Scientist: The target is a gamma-glutamylcyclotransferase AIG2-like domain-containing protein from Pseudomonadota, possibly just one domain of it: MNYFAYGSNMSLARLKNRVPSAQRLGIFYLEAHDLRFHKASKDGSAKCDAFYTGDDCRIYGCLFDIAEEEKALLDQYEGLGIGYAEKQVQLLNDKQESIPAFTYCALLVNELLLPYDWYLQHVLVGAKEAQLPESYICRLESINTWEDPLAERAQKERAIHRQPS

The starting design is a 76-residue minibinder: MEELLKALYGLAETLNTADPEKRKNVEDFLRQLLKFFYHESKNEDLNGKSRGFAKAMFDAVSAVMDKYGIEKGPLN

Backbone model:
């Protein structure tokens, strides 16, 4: 089944730890949405949201194929029904080919939050792996972050990207 | 700490004007947050400073929930 990842799940290695069947299919974008770091998270920080604007904004991300039997695992990881809701979307690519997929959008937002620096690093690594447009990556690089007050968590999360391939 | 507490208090203040669906979402989130910091305050993989921070956040979330009459639910 088709899954659109636009946040930290764009990293294939990270996604496969949760959903072993995941295969990247390519770059797509979602129209009428803007990427926001305002989804309230239990770790006290902000995570990504596909915020509906209804205007000419777009969110770039990765289309993944995942096994249908593994969707429940992904839903559990994403906290479906508490932090995120499922949304059915139509995606486009640079050839204007349209494909249906599901994604997650925020149920609860808090504009006072910032993402932790390690979370933004996950998003950036995935965006660069997928080769999202450079102007879009530059926007991501400009996002303000907090230092995570739980240093052990920050160290563990940063270590994911230091492992040799 | 100060920025996380400001964000917590800002979210809690939305309860004063929340419709029933938003109120439920905020309450469910606060229950999750309380449970999360409870377990982190007892997590032996963390050092004492990090467990102390988690305990302080647990106490702050607990106090907000008491102020707004929100049921805490089970912590396990």
């Amino acid at each position: 089944m088709n899954y659109f990842a636009y946040g930290s799940n764009m990293s294939l290695a990270r996604l496969k730890n949760r959903v072993p069947s995941a295969q990247r299919l390519g770059i797509f974008y979602l129209e009428a949405h803007d990427l926001r770091f305002h989804k309230a998270s239990k770790d006290g920080s902000a995570k990504c949201d596909a915020f509906y604007t209804g205007d000419d904004c777009r969110i770039y991300g990765c289309l993944f194929d995942i096994a249908e039997e593994e969707k429940a695992l992904l839903d559990q990881y994403e906290g479906l029904g508490i932090g995120y809701a499922e949304k059915q979307v139509q995606l486009l690519n640079d050839k204007q080919e349209s494909i249906p997929a599901f994604t997650y959008c925020a149920l609860l937002v808090n504009e006072l939050l910032l993402p932790y620096d390690w979370y933004l690093q996950h998003v950036l690594v995935g965006a660069k792996e997928a080769q999202l447009p450079e102007s879009y990556i530059c926007r991501l690089e400009s996002i303000n972050t907090w230092e995570d007050p739980l240093a052990e968590r920050a160290q563990k999360e940063r270590a994911i990207h230091r492992q040799p391939s | 700490m100060e920025e996380l507490l400001k964000a917590l208090y800002g979210l809690a203040e939305t309860l004063n004007t929340a419709d029933p669906e938003k109120r439920k979402n905020v309450e469910d989130f606060l229950r999750q947050l309380l449970k999360f910091f409870y377990h982190e305050s007892k997590n032996e993989d963390l050092n004492g400073k990090s467990r102390g921070f988690a305990k302080a956040m647990f106490d702050a979330v607990s106090a907000v929930m008491d102020k707004y009459g929100i049921e805490k639910g089970p912590l396990n």

How does it sit on the target?

Colleague: All the structures and outcomes here come from computation, not measurement. On the binder's first helix, E3 and L4 lie against target W146, A7 sits by target N110, L112 and L113, and L11 meets target L108. On the second helix, F29, L33 and F36 cover the target's stretch from A40 to D43. Further along, binder N47 and S50 hydrogen-bond to target E152, and binder F53 rests on target P149 and L150.

Scientist: With that as the current lead, what does F53S do in the binder's third helix?

Colleague: Predicted affinity falls. The phenylalanine ring covers the nonpolar side chains of target P149 and L150, and serine is probably too small and polar to replace it. The variant has no reliable placement on the target, so its contacts are unknown.

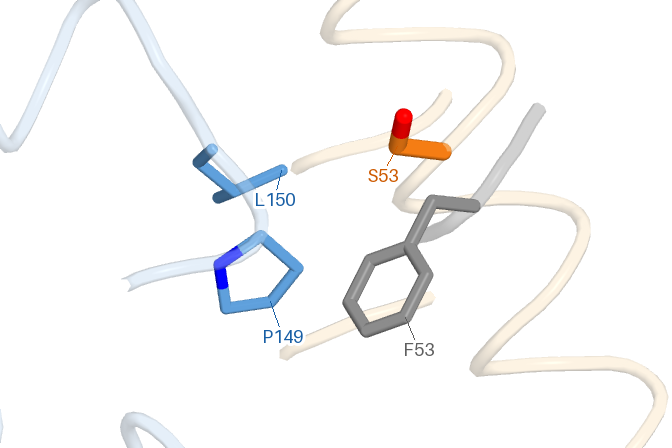
F53S beside target P149 and L150, with the old side chain in gray, the new one in orange and target residues in blue. Dashes in these pictures mark polar contacts in a single prediction; the text follows the consensus of the predictions, so the two can differ.

Scientist: What about F36R+S50Y, in the second and third helices?

Colleague: The pair is a predicted loss. Binder F36 lies against target K42 and D43, and binder S50 hydrogen-bonds to target E152. Arginine could be repelled by the lysine, and tyrosine could be too bulky for the serine's site. The new arrangement is uncertain, and neither change can be blamed alone.

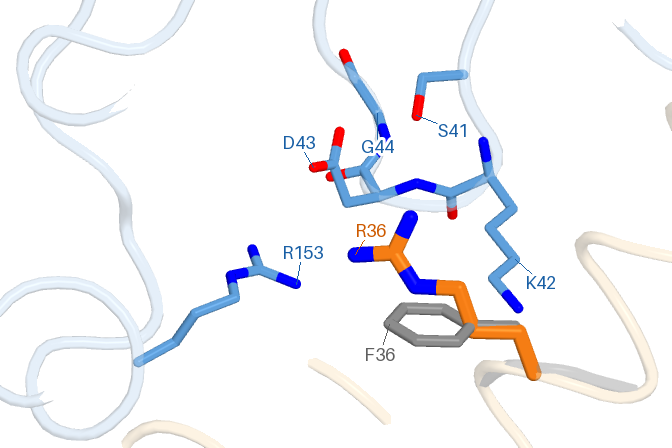
F36R near target K42, D43 and R153, with the variant overlaid on the earlier pose.

Scientist: And S50A by itself?

Colleague: It makes a poorer predicted binder. Alanine is about as small as serine but lacks the hydroxyl that bonds to target E152. Losing that bond is a plausible cause, although there is no dependable model of the variant's interface to confirm it.

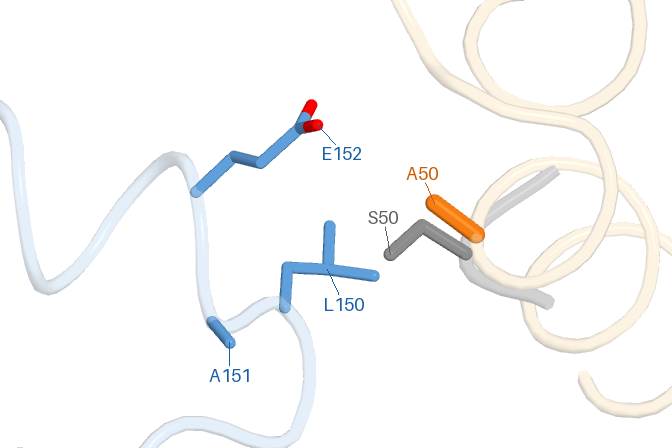
S50A beside target L150, A151 and E152.

Scientist: How does F53Y fare?

Colleague: It is predicted to diminish binding, and where the binder would sit becomes unclear. Tyrosine retains the ring that meets target P149 and L150 but adds a hydroxyl at its tip. That group may lack room or a polar partner on this greasy patch.

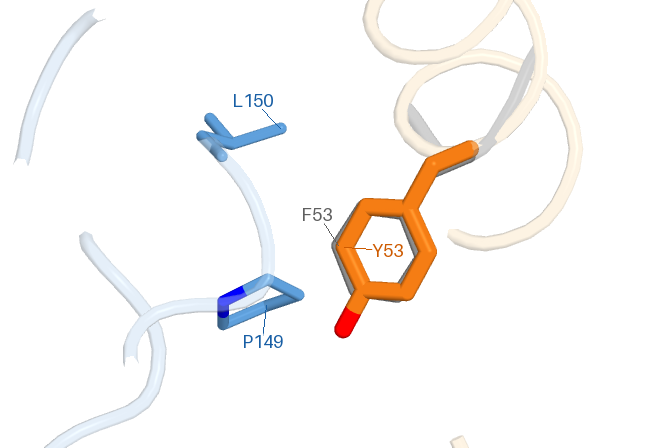
F53Y near target P149 and L150, superimposed on the earlier pose.

Scientist: Moving to the first helix, what happens with E3R?

Colleague: Predicted affinity drops. Binder E3 leans on target W146, while the arginine's contacts cannot be assigned with confidence. Arginine often pairs well with tryptophan, but a positive charge near the start of a helix is generally less stabilizing than a negative one, which may matter here.

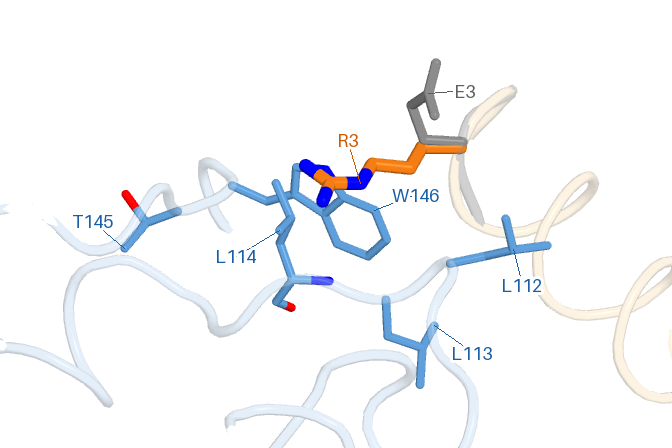
E3R near target L112, L113 and W146, with the variant laid onto the earlier pose.

Scientist: And E3K at the same position?

Colleague: This is also a predicted loss, with no well-defined complex. Lysine and arginine have different tips, yet neither substitutes for the glutamate beside target W146. That suggests a problem they share, either the reversed charge or the extra length.

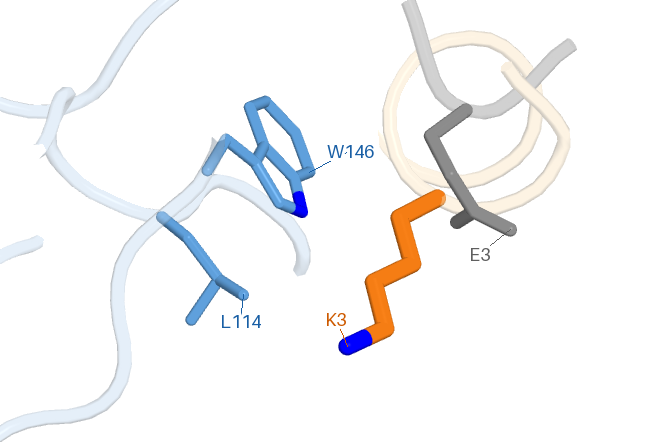
E3K beside target L114 and W146.

Scientist: What does N25Y+F36L do in the second helix?

Colleague: The variant is a poorer predicted binder. Binder N25 only grazes target L107 and L108, and tyrosine adds considerable bulk there. Leucine removes the flat ring lying on target K42 and D43. Either could be costly, and without a trustworthy placement I cannot tell them apart.

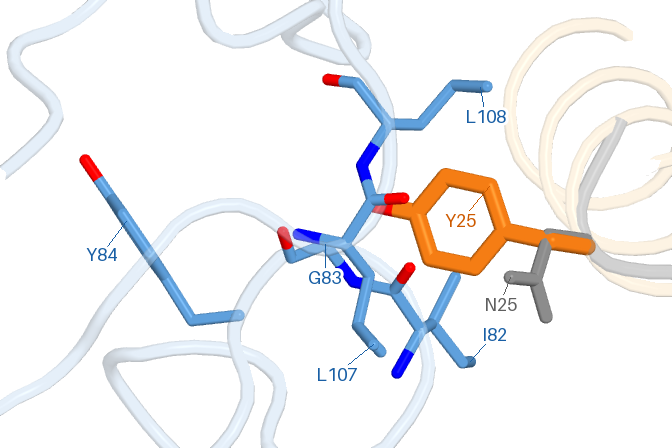
N25Y near target I82, Y84, L107 and L108, overlaid on the earlier pose.

Scientist: What about A7G+D45F, in the first helix and a loop?

Colleague: Together they are predicted to diminish binding, and the interface is left unresolved. Binder A7 nestles against target L112 and L113 and has a backbone hydrogen bond to target N110. Glycine removes its methyl group and may loosen the helix. Binder D45 only skims target E152, but a large nonpolar ring in that loop could also contribute.

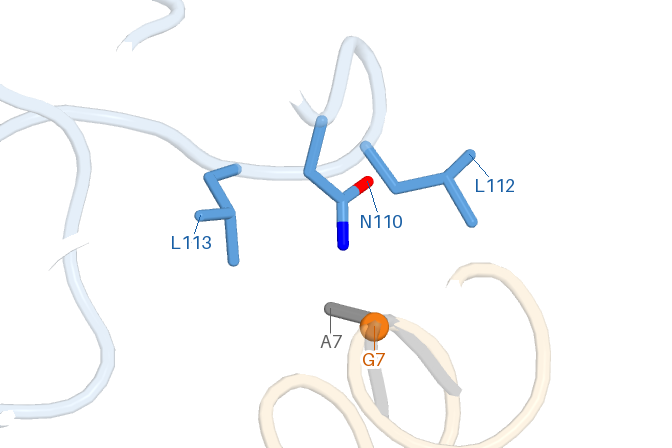
A7G beside target N110, L112 and L113, shown on the earlier pose.

Scientist: How does the F53W trial turn out?

Colleague: Predicted affinity falls, so the starting design is still the current lead. The variant cannot be placed reliably, but tryptophan may be too broad for the site on target P149 and L150. With serine and tyrosine also behind, phenylalanine seems to offer a suitable size without any polar group.

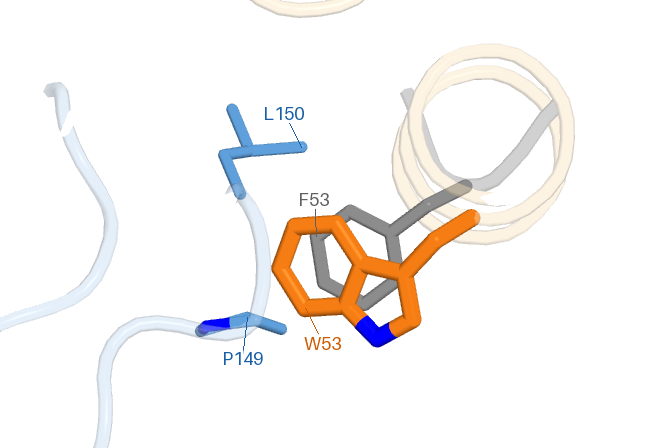
F53W beside target P149 and L150.

Scientist: What does L4H do in the first helix?

Colleague: It brings a large predicted gain and becomes the current lead. Leucine touches target G44 and W146. Histidine keeps the contact with W146, reaches target P149 and hydrogen-bonds to target Y116. Its flat, partly polar ring probably suits these ringed neighbors better than a branched chain does. Elsewhere, binder Q32 now meets target K42 and binder S50 meets target L150, so better seating of the whole binder may contribute.

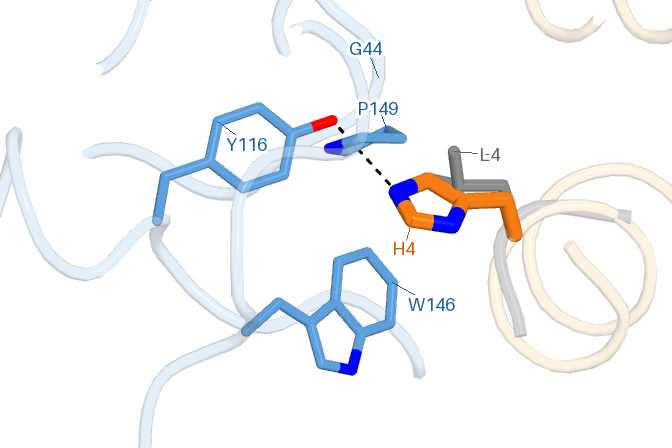
L4H among target G44, Y116, W146 and P149.

Scientist: With H4 carried forward, what about V26I+Q32E in the second helix?

Colleague: Predicted affinity rises, and both changes join the current lead. Binder I26 rests on target L108 as valine does, perhaps filling the space better with its extra carbon. Binder E32 stays on target I82 but gives up the glutamine's contact with target K42. Its charge might attract that lysine from a distance, though no salt bridge appears. The credit belongs to the pair.

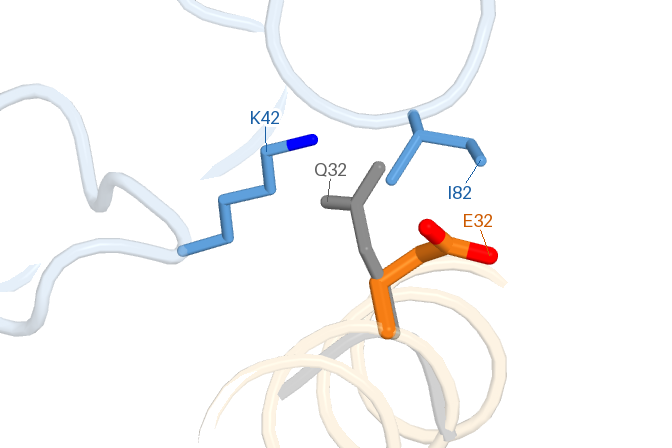
Q32E beside target K42 and I82.

Scientist: What happens with H4M?

Colleague: It gives a poorer predicted binder. Methionine touches target G44 and W146, just as leucine does, without reaching P149 or bonding to Y116. Binder S50 also loses its contact with target L150. This supports the idea that the site prefers histidine's shape and polarity to a nonpolar chain.

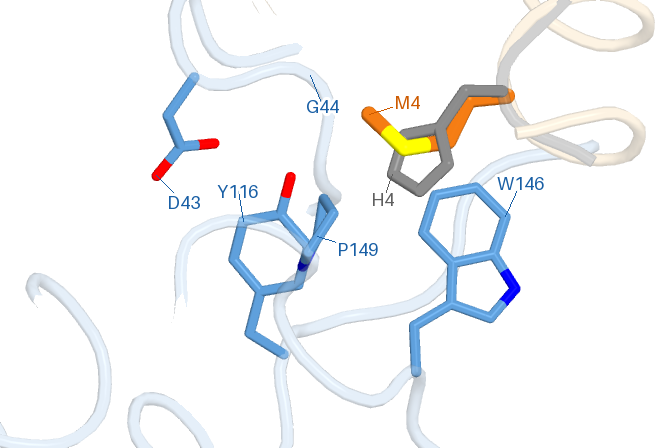
H4M among target G44, Y116, W146 and P149.

Scientist: And F29V+F37E, both in the second helix?

Colleague: Predicted binding is about the same, and the current lead stays. Valine keeps the phenylalanine's contacts with target A40 and L108 but not S41, while binder position 37 remains at the fringe. Binder N25 gains a hydrogen bond to the backbone of target L107, binder D28 replaces E32 against target I82, and binder L33 shifts from target K42 to D43. Binder H4 loses its bond to target Y116, so either the gains offset that loss or the bond is only part of histidine's value.

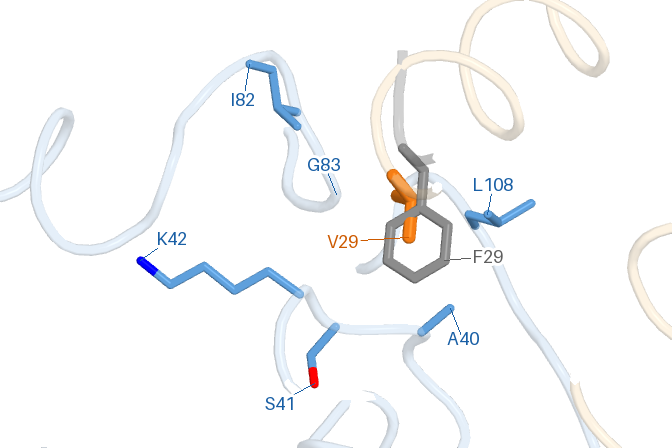
F29V near target A40, S41, I82 and L108.

Scientist: What does F29H do alone?

Colleague: It is predicted to boost binding and enters the current lead. Histidine touches the same target residues as phenylalanine, A40, S41 and L108, so its own contacts do not explain the gain. Around it, binder N25 bonds to the backbone of target L107, binder F36 reaches target L150, and binder F37 settles on target D43. A smaller, more polar ring may let the helix sit more snugly on this partly polar surface.

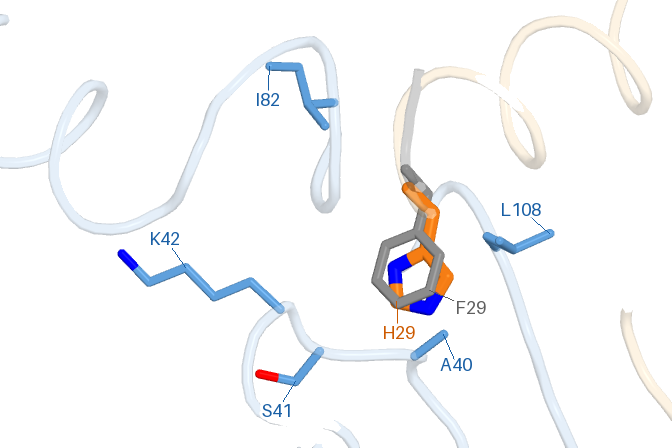
F29H near target A40, S41, K42 and L108.

Scientist: One helical turn along, how does L33K fare?

Colleague: The predicted loss is large. Leucine lies against target K42, so a lysine there would bring two positive charges together. The binder instead takes a different pose, with K33 against target E111 and L112 and salt-bridged to E111. Repulsion may drive that move, and the new salt bridge apparently does not compensate for the original fit.

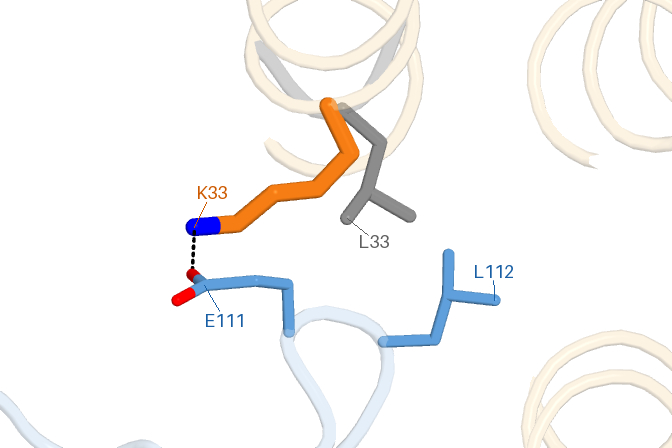
L33K beside target E111 and L112, with the old binder laid onto the new pose.

Scientist: What about N25A?

Colleague: Predicted affinity is essentially unchanged, and the current lead keeps N25. Alanine gives up the hydrogen bond to the backbone of target L107 and touches target L108 instead. The small nonpolar contact may balance the loss, or the bond may be worth little.

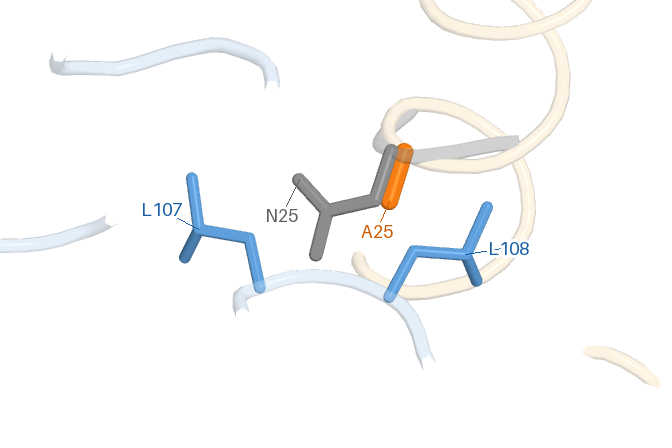
N25A beside target L107 and L108.

Scientist: And A7L+D28W, in the first and second helices?

Colleague: Predicted affinity falls sharply, and no credible bound arrangement emerges. Leucine may overfill the space that binder A7 occupies by target N110, L112 and L113. Binder D28 only brushes target G81 and I82, but tryptophan could crowd that loop. This trial does not separate the two effects.

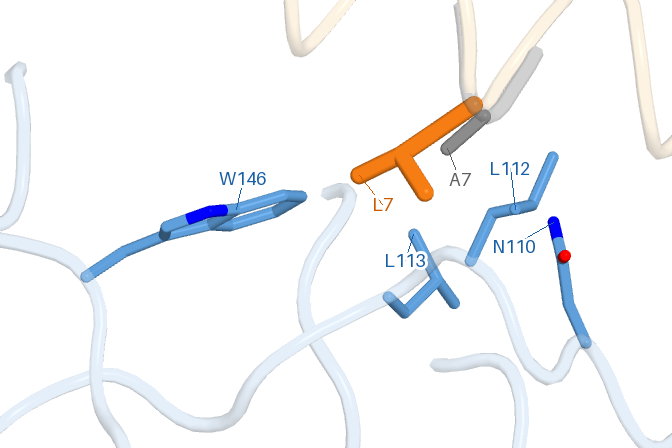
A7L near target N110, L112, L113 and W146, superimposed on the earlier pose.

Scientist: Which design comes out best overall?

Colleague: The one carrying L4H+V26I+F29H+Q32E. It is a far better predicted binder than the start, and its interface is modelled with confidence. Its sequence is: MEEHLKALYGLAETLNTADPEKRKNIEDHLRELLKFFYHESKNEDLNGKSRGFAKAMFDAVSAVMDKYGIEKGPLN

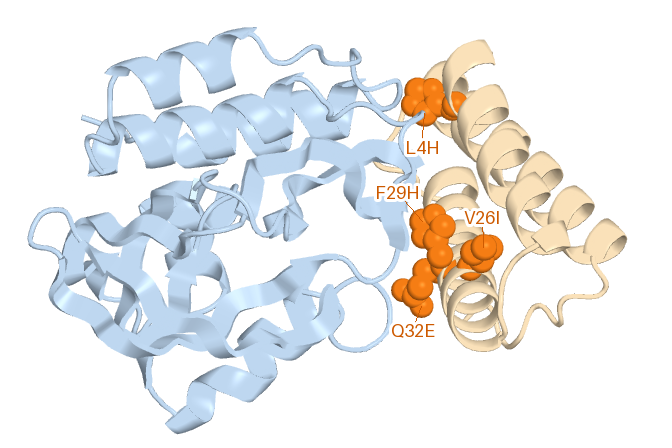
The whole final complex, with the target in pale blue, the binder in pale orange and the side chains that differ from the start as orange spheres.

Scientist: So what does this target want from a binder?

Colleague: The predictions favor histidine at two binder positions. The clearest is position 4, among target Y116, W146 and P149, where it outranks leucine and methionine. The other is position 29, over target A40, S41 and L108. They also favor glutamate at 3 beside target W146, leucine at 33 against target K42, serine at 50 bonding to target E152, and phenylalanine at 53 on target P149.

Binder I26 on target L108 and E32 on target I82 are supported only as a pair. The case for keeping the binder's small A7 and aromatic F36 likewise rests on combined changes, while position 25 accepts either asparagine or alanine.

The predictions disfavor a positive charge at binder position 3 and especially at 33, removing the hydroxyl at 50, serine or a larger aromatic at 53, and added bulk at 7 and 28 together.